Student: The target is the ATP synthase epsilon chain of Streptococcus pyogenes serotype M2: MTQMTVQVVTPDGIKYDHHAKCISVTTPDGEMGILPNHINLIAPLQVHEMKIRRGGEDEKVDWIAINGGIIEIKDNVVTIVADSAERDRDIDVSRAERAKLRAEREIAQAETTHNIDEVRRAKVALRRALNRINVSKK

The starting binder is an antibody Fv: VH: QVQLVQSGAEVKKPGASVKVSCKASGYTLLLDLIHWVRQAPGQGLEWMGRILPLFGWTKYAPRLQDRVTMTRDTSTSTVYMELSSLRSEDTAVYYCARYENGGFSYWGQGTTVTVSS VL: DVVMTQSPLSLPVTLGQPASISCKSSQSLLDDDEEYRLNWFQQRPGQSPRRLIYWASYRASGVPDRFSGSGSGTDFTLKISRVEAEDVGVYYCMQNKHVPLTFGQGTRLEIK

Structure prediction before any mutation:
């Protein structure tokens, strides 16, 4: 009754599966805090960190880089479906830094040619890399 | 209130294929993982695989991966399991089950598939 | 594949008495989320399985509190504090840490 359950599903499998006391995610409309007995909903998620407060003796907090996806809340069950998601401890920081640099170069090049689609794709790649770097520091 | 309703019993000959359907009813959106588990007569349970219906993401048991295909029709909230090159040992009750945190929270009623010559 | 071994395979019990079922896995079921991915199901005759316990010790919604789960690592136990007539059936453990997911052989609980 004071807990939810949370699972994060990617094509590779389940990346997180635990009870949660509260959850913070980011939607296009802003940050959203989720507590037990939240109304049912389905919404897109932005590329951003997700914070999960497990509760229990030490009130452990888990951080997950969510690289876009969908959240569903139903009957205290929270399901996140994403193309990729990584816990802070699973992030390869060097790879994320290299992805950041590549995306920055691609943005600069695409802007000089006015290729709107390439700028947009490169900006998404940059946001994903920054998200991973940010979550790795938690 | 959530129910998983499966298609009816099937009788097949060896070498044929069978396709079993599993439809969610009520208010459920198909973002949950749907698993397939079978049970041969008088025997235990065997996991076959799972699908995420919204995107069609699948994972199959290695022993069956060359014969099993799981698909979905999002417009009807239905998933399918197709098993090809049927053998007599594929005679079983086939269940779909909704995965939630901590395992299979809801099970379909089961579909009996009998493979006989 | 992770082998799940249940004992006993047949469990006759007198009404009102406790029952205990053991499940042992060939590999540790502790995952990165610090939970043991071990589940218990009940299958009454002619019915679909029903979830009783998840993550070794959490009781599923609607399951009577006479059912409890415990264990760690590779050794797990399902206990029924007082067996009732409705508890007749086959009990399965299942691990969902490793692919493929695997079940124990089942324990048939019967009333003496």
């Amino acid at each position: 009754m004071t807990q939810m359950t949370v699972q994060v599903v990617t094509p590779d499998g389940i990346k997180y599966d635990h009870h949660a006391k509260c959850i913070s995610v980011t939607t296009p409309d802003g940050e959203m805090g989720i507590l037990p007995n939240h109304i049912n909903l389905i919404a897109p998620l932005q590329v951003h960190e997700m914070k999960i407060r497990r509760g229990g003796e030490d009130e452990k907090v888990d951080w997950i880089a969510i690289n876009g996806g969908i959240i569903e809340i139903k009957d205290n069950v929270v399901t996140i479906v994403a193309d990729s998601a990584e816990r802070d401890r699973d992030i390869d920081v060097s790879r994320a830094e290299r992805a950041k640099l590549r995306a920055e170069r691609e943005i600069a090049q695409a802007e000089t040619t006015h290729n709107i689609d390439e700028v947009r794709r490169a900006k998404v790649a940059l946001r994903r890399a920054l998200n991973r770097i940010n979550v790795s520091k938690k | 209130q959530v129910q998983l309703v499966q298609s009816g019993a099937e009788v097949k000959k060896p070498g044929a294929s069978v396709k079993v359907s599993c439809k969610a009813s009520g208010y459920t959106l198909l973002l949950d993982l749907i698993h397939w588990v079978r049970q041969a007569p008088g025997q235990g349970l065997e996991w076959m695989g799972r699908i995420l219906p919204l995107f069609g993401w699948t994972k199959y048991a290695p022993r069956l991966q060359d014969r099993v295909t799981m698909t979905r029709d999002t417009s009807t909230s239905t998933v399918y399991m197709e098993l090809s090159s049927l053998r007599s040992e594929d005679t079983a009750v086939y269940y779909c089950a909704r995965y939630e945190n901590g395992g299979f929270s809801y099970w379909g009623q089961g579909t009996t598939v009998t493979v006989s010559s | 594949d992770v082998v799940m071994t249940q004992s006993p395979l047949s469990l006759p019990v007198t009404l009102g008495q406790p029952a205990s079922i053991s499940c042992k896995s060939s590999q540790s079921l502790l995952d990165d989320d610090e939970e043991y991915r071990l589940n218990w199901f009940q299958q009454r005759p002619g019915q679909s399985p029903r979830r009783l316990i998840y993550w070794a010790s959490y009781r599923a919604s609607g399951v009577p509190d006479r059912f409890s789960g415990s264990g760690s690592g590779t050794d797990f136990t399902l206990k029924i504090s007082r067996v009732e007539a409705e508890d007749v059936g086959v009990y399965y453990c299942m691990q969902n840490k490793h692919v493929p997911l695997t079940f124990g052989q089942g324990t048939r609980l019967e009333i003496k």

Where is the site?

Tutor: Mostly on the target's strands, where hydrophobic Val9, Ile14, Ile42, Ile70 and Val81 are joined by polar residues such as Asp17, His18, Glu72 and Thr79. All structures here are modeled, so every effect on binding is a prediction, not a measurement. Binder residues carry HC or LC for heavy or light chain, numbered sequentially along each; unlabelled residues are the target's.

Student: What comes of lysine in place of HC Leu29, with asparagine in place of HC Tyr99?

Tutor: Predicted affinity increases greatly, and this mutant becomes the reference on which further swaps are made. The starting design has no reliable placement on the target. Now HC Lys29 lies against Glu72, Lys74 and Val77, hydrogen bonding to Thr79 and the Val77 backbone, while HC Asn99 only grazes Gln7. The lysine looks more important, but neither swap is tested alone.

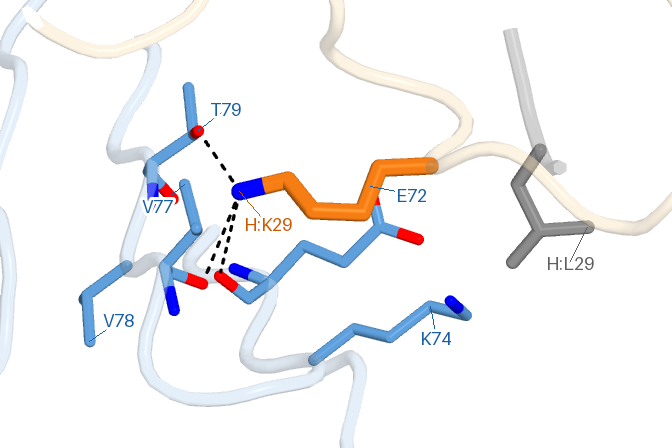
Lysine (orange) in place of HC Leu29 (gray, old binder overlaid on the new pose), with target Glu72, Lys74, Val77 and Thr79 in blue. Dashes in these pictures mark polar contacts in a single prediction; the text follows the consensus of the predictions, so the two can differ.

Student: And serine in place of HC Thr28, with glutamine in place of HC Asp32?

Tutor: The pair is predicted to be neutral, so the reference stands. Neither old residue has a lasting contact. The serine brushes Glu72 and the glutamine hydrogen bonds to Glu72 and Thr79, but HC Lys29 loses its packing against Glu72 and Lys74, perhaps cancelling the gain.

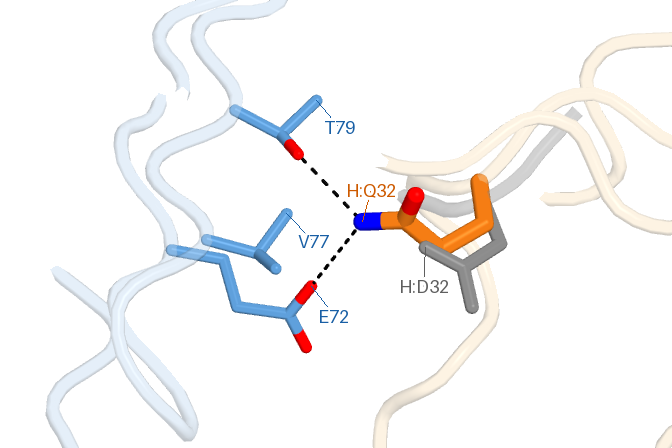
Glutamine in place of HC Asp32, with target Glu72, Val77 and Thr79.

Student: What about glutamine in place of HC Asp32 alone?

Tutor: Predicted affinity hardly moves, and the swap is not kept. Glutamine gains a hydrogen bond to Thr79 as HC Lys29 loses its own, which looks like an even trade.

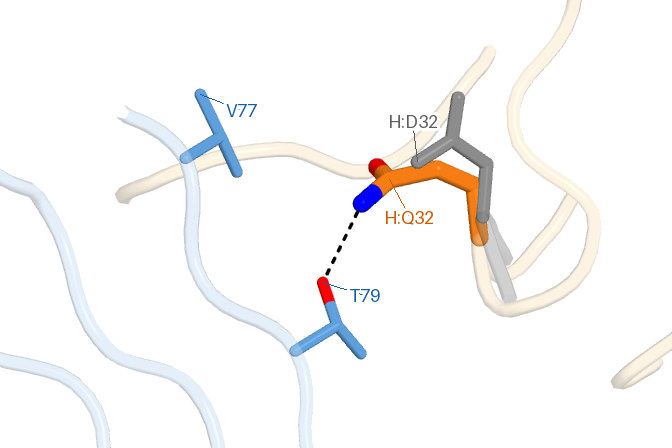
Glutamine in place of HC Asp32, with target Val77 and Thr79.

Student: How does tryptophan in place of HC Asn99 fare?

Tutor: It is predicted to be beneficial and gives the new reference. Asparagine at this CDR-H3 position skims Gln7, and tryptophan skims both Gln7 and Asp17. The large ring may fill space better, though such light contacts hardly explain the gain.

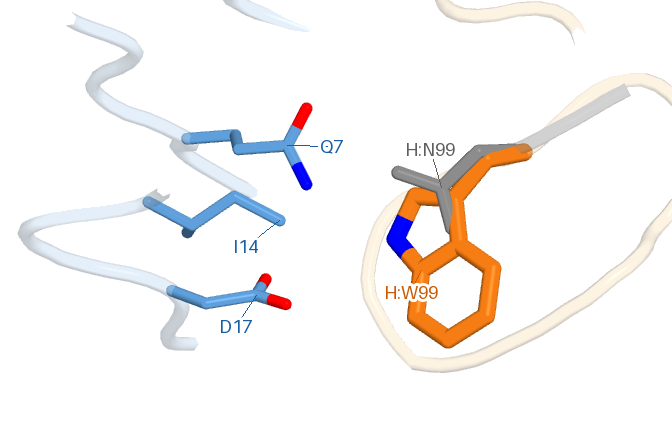
Tryptophan in place of HC Asn99, with target Gln7, Ile14 and Asp17.

Student: On this background, what does glutamine in place of HC Asp32 do?

Tutor: Here it is computed to be unfavorable and is dropped. Neither side chain holds a target contact. Elsewhere, despite a new salt bridge from HC Lys29 to Glu72, HC Phe55 leaves Ile70 and hydrogen bonds to Lys74 and the Glu72 backbone disappear, so the cost may be indirect.

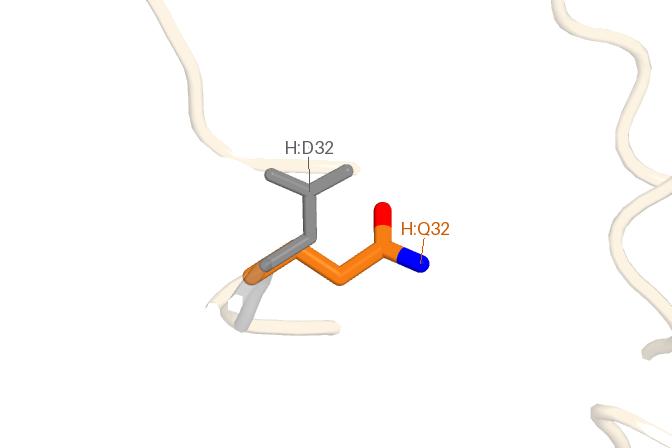
Glutamine in place of HC Asp32, with no target residue near enough to draw.

Student: Suppose we have tyrosine in place of HC Lys59 and lysine in place of HC Gly102?

Tutor: That mutant is far less likely to bind, by the model, and the reference stays. The tyrosine reaches Asp12 from a previously idle position. Where glycine grazed Asp17, lysine forms a salt bridge and also hydrogen bonds to the Val6 and His18 backbones. Yet HC Leu30 loses its packing on Ile42, and HC Asn101 on Thr5. The loop may need glycine's flexibility, but either swap could be responsible.

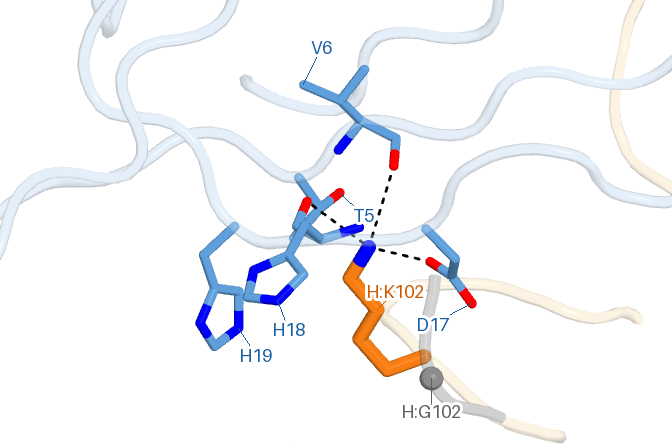
Lysine in place of HC Gly102, with target Thr5, Val6, Asp17 and His18.

Student: What of serine in place of HC Thr28, with aspartate in place of HC Asn101?

Tutor: Predicted affinity decreases sharply, so both are discarded. Position 28 goes from brushing Lys74 to a backbone hydrogen bond with it, and aspartate keeps asparagine's hydrogen bond and packing with Thr5. LC Asp33, however, lets go of His18 and Arg54. Added negative charge near Asp17 is a plausible but unproven cause.

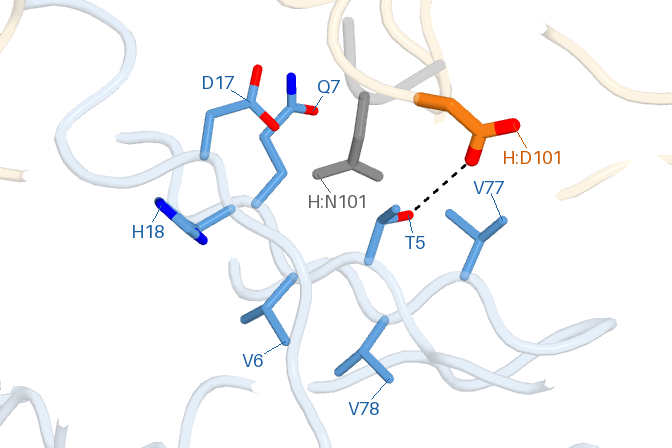
Aspartate in place of HC Asn101, with target Thr5, Gln7, Asp17 and His18.

Student: And phenylalanine in place of HC Lys29, with leucine in place of HC Phe55?

Tutor: This is predicted to be strongly deleterious and is not kept. The lysine hydrogen bonded to Thr79 and the Glu72 and Val77 backbones, and HC Phe55 rested on Ile70 and Val81; the mutant cannot be placed with confidence. Phenylalanine's side chain, like the original leucine's at 29, cannot donate those bonds, suggesting that lysine helps settle the pose.

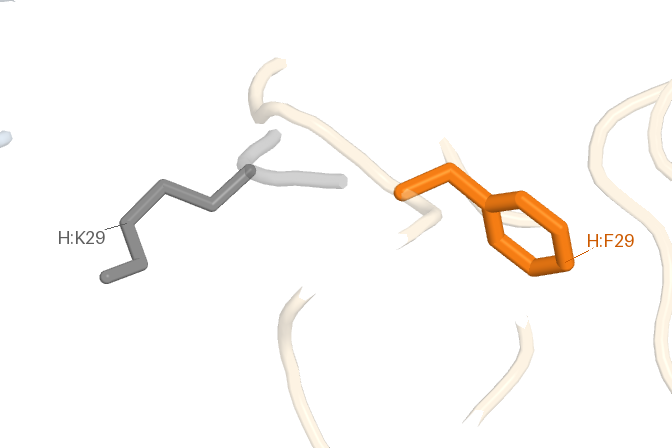
Phenylalanine in place of HC Lys29, with the old binder overlaid on the new pose and no target residue near enough to draw.

Student: How about leucine in place of HC Asn101, with arginine in place of LC Trp55?

Tutor: Together they are predicted to be very harmful, leaving the reference unchanged. Leucine lies against Thr5, Asp17 and His18 but hydrogen bonds to Thr5 only through its backbone. Arginine gains a salt bridge to Asp17, yet gives up tryptophan's broad contact with Asp17, His18 and His19. A charge pair may be a poor substitute for that ring, though the two effects cannot be separated.

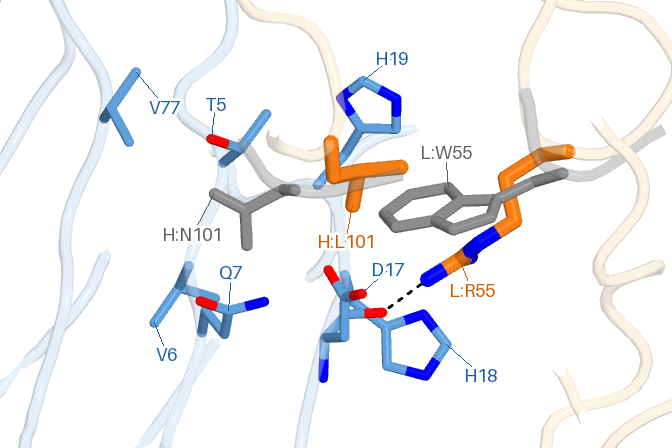
Leucine in place of HC Asn101 and arginine in place of LC Trp55, with target Thr5, Asp17, His18 and His19.

Student: What happens with phenylalanine in place of HC Leu31 and lysine in place of HC Phe55?

Tutor: The pair is predicted to be helpful, and this mutant becomes the reference. HC Phe31 keeps leucine's packing on Ile70, Glu72, Thr79 and Val81 and adds Ile42, though a backbone hydrogen bond to Glu72 goes. HC Lys55 retains Val81 but not Ile70, while HC Leu33 gains Val9 and HC Leu54 gains Val81. Fuller coverage of the hydrophobic patch probably explains the joint gain.

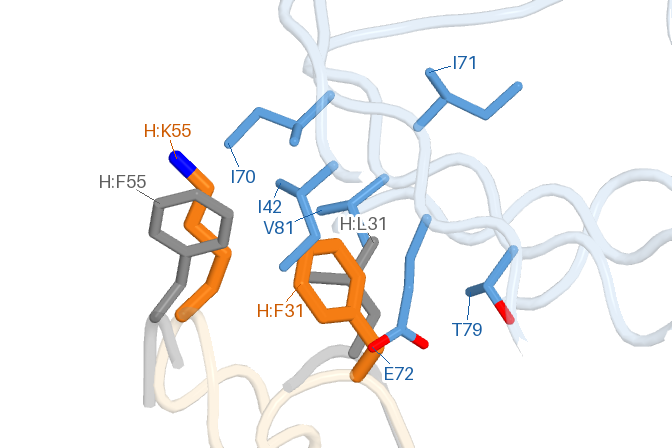
Phenylalanine in place of HC Leu31 and lysine in place of HC Phe55, with target Ile42, Ile70, Glu72, Thr79 and Val81.

Student: And valine in place of HC Leu54, with tyrosine in place of LC Asp32?

Tutor: Predicted affinity decreases, so neither is carried forward. Tyrosine turns a like-charge approach to Asp90 into a hydrogen bond and leans on Arg87 and Arg89. But the shorter valine misses Val81, and HC Phe31 slips off Ile42. Those hydrophobic losses may outweigh the gains.

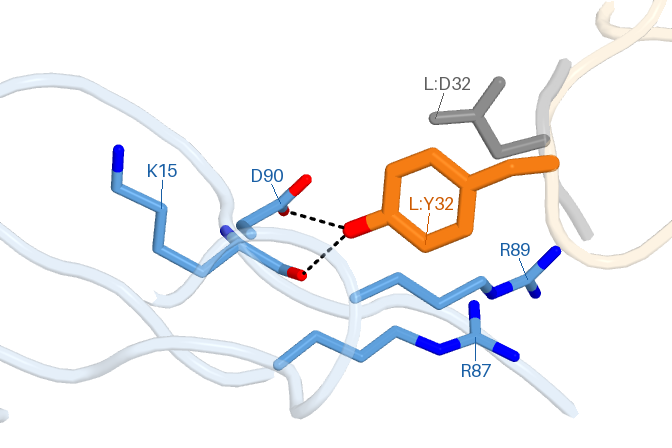
Tyrosine in place of LC Asp32, with target Lys15, Arg87, Arg89 and Asp90.

Student: What about leucine in place of HC Phe31, with valine in place of LC Asp33?

Tutor: They are computed to be neutral, and the reference holds. Leucine gives up Ile42 but touches Ile71 and regains the backbone bond to Glu72. Valine keeps His18 and adds packing on Tyr16 and Arg54. A gain on one chain could be masking a loss on the other.

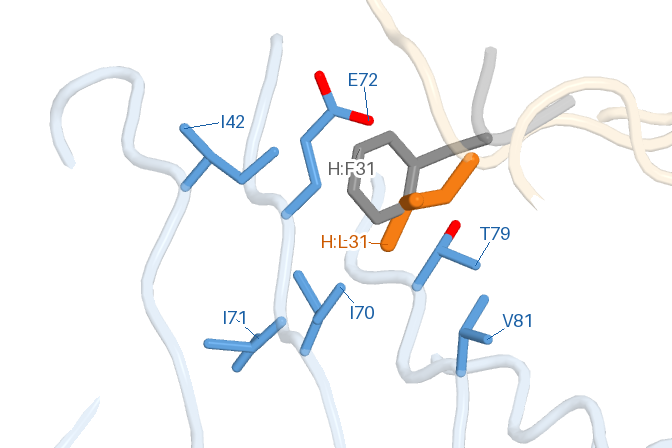
Leucine in place of HC Phe31, with target Ile42, Ile70, Ile71, Glu72 and Val81.

Student: How does valine in place of LC Glu35 do?

Tutor: It is predicted to be harmless but no better, and is left out. Both side chains rest against His18, so that contact apparently needs no charge.

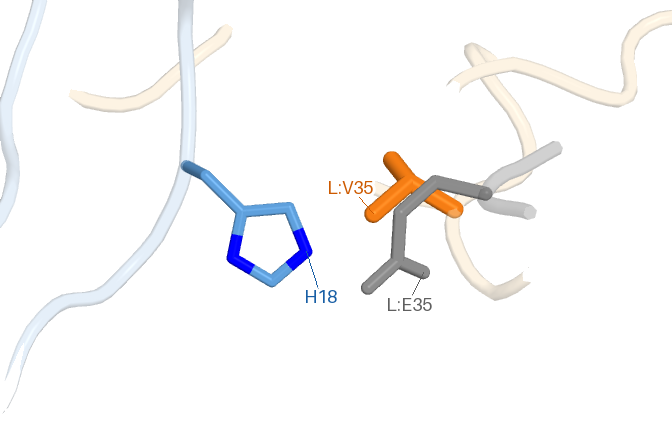
Valine in place of LC Glu35, with target His18.

Student: And tyrosine in place of HC Trp99, with glycine in place of LC Glu34?

Tutor: The mutant is about as likely to bind, by the model, so the reference remains. Tyrosine preserves the Ile14 packing that tryptophan now makes and adds a hydrogen bond to Asp17, while glycine forfeits a salt bridge to Lys60. Either ring seems to serve, unless the swaps offset each other.

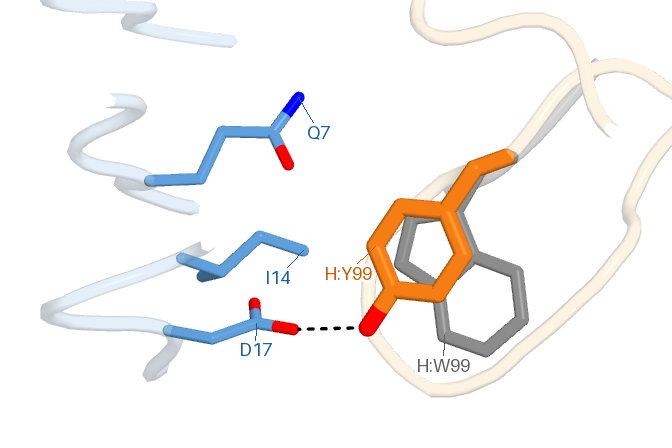
Tyrosine in place of HC Trp99, with target Gln7, Ile14 and Asp17.

Student: What does serine in place of HC Thr28 do alone?

Tutor: Predicted affinity is essentially unchanged, and threonine stays. A glancing contact with Lys74 gives way to a hydrogen bond with Glu72, which may merely replace bonds to water.

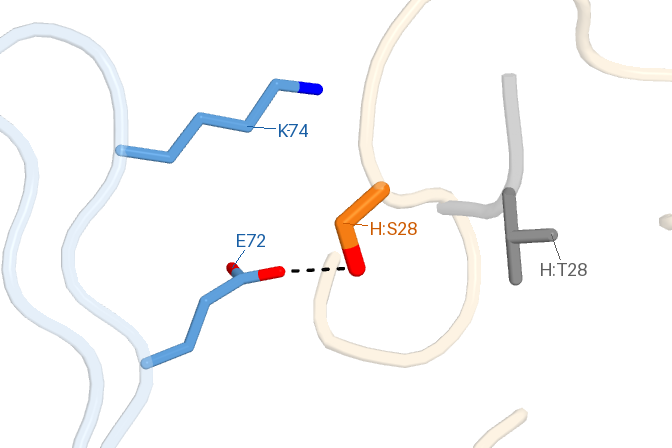
Serine in place of HC Thr28, with target Glu72 and Lys74.

Student: Which design comes out best?

Tutor: The one with HC Lys29, Phe31, Lys55 and Trp99. It is far more likely to bind than the start, by the model, with a moderately confident interface: VH: QVQLVQSGAEVKKPGASVKVSCKASGYTKLFDLIHWVRQAPGQGLEWMGRILPLKGWTKYAPRLQDRVTMTRDTSTSTVYMELSSLRSEDTAVYYCARWENGGFSYWGQGTTVTVSS VL: DVVMTQSPLSLPVTLGQPASISCKSSQSLLDDDEEYRLNWFQQRPGQSPRRLIYWASYRASGVPDRFSGSGSGTDFTLKISRVEAEDVGVYYCMQNKHVPLTFGQGTRLEIK

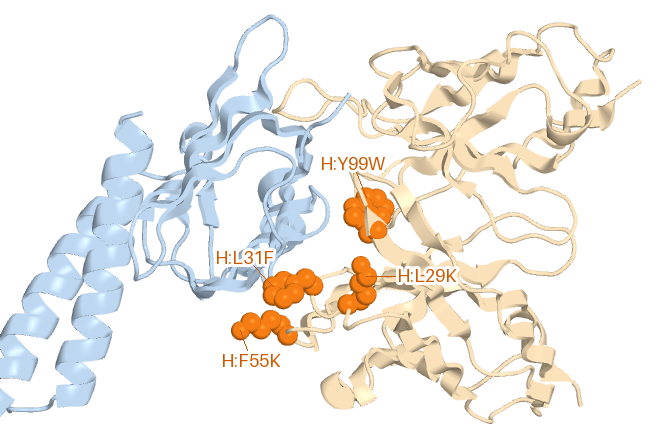
The whole final complex, with the target pale blue, the binder pale orange and side chains that differ from the start as orange spheres.

Student: So what does this target want from a binder?

Tutor: The predictions favor hydrophobic cover for Val9, Ile14, Ile42, Ile70 and Val81, supplied by HC Phe31, Leu33, Leu52, Leu54 and Trp57, plus an aromatic ring at HC 99. They favor lysine at HC 29, although its early hydrogen bonds do not persist and it ends up near the like charge of Lys74. On the polar side, they favor keeping HC Asn101 on Thr5 and LC Trp55 across Asp17, His18 and His19.

Judging from paired swaps, they disfavor a hydrophobic residue at HC 29, a shorter one at HC 54, aspartate or leucine at HC 101, lysine at HC 102 and arginine at LC 55. Extra hydrogen bonds and salt bridges often bring no predicted gain, especially when existing packing is lost.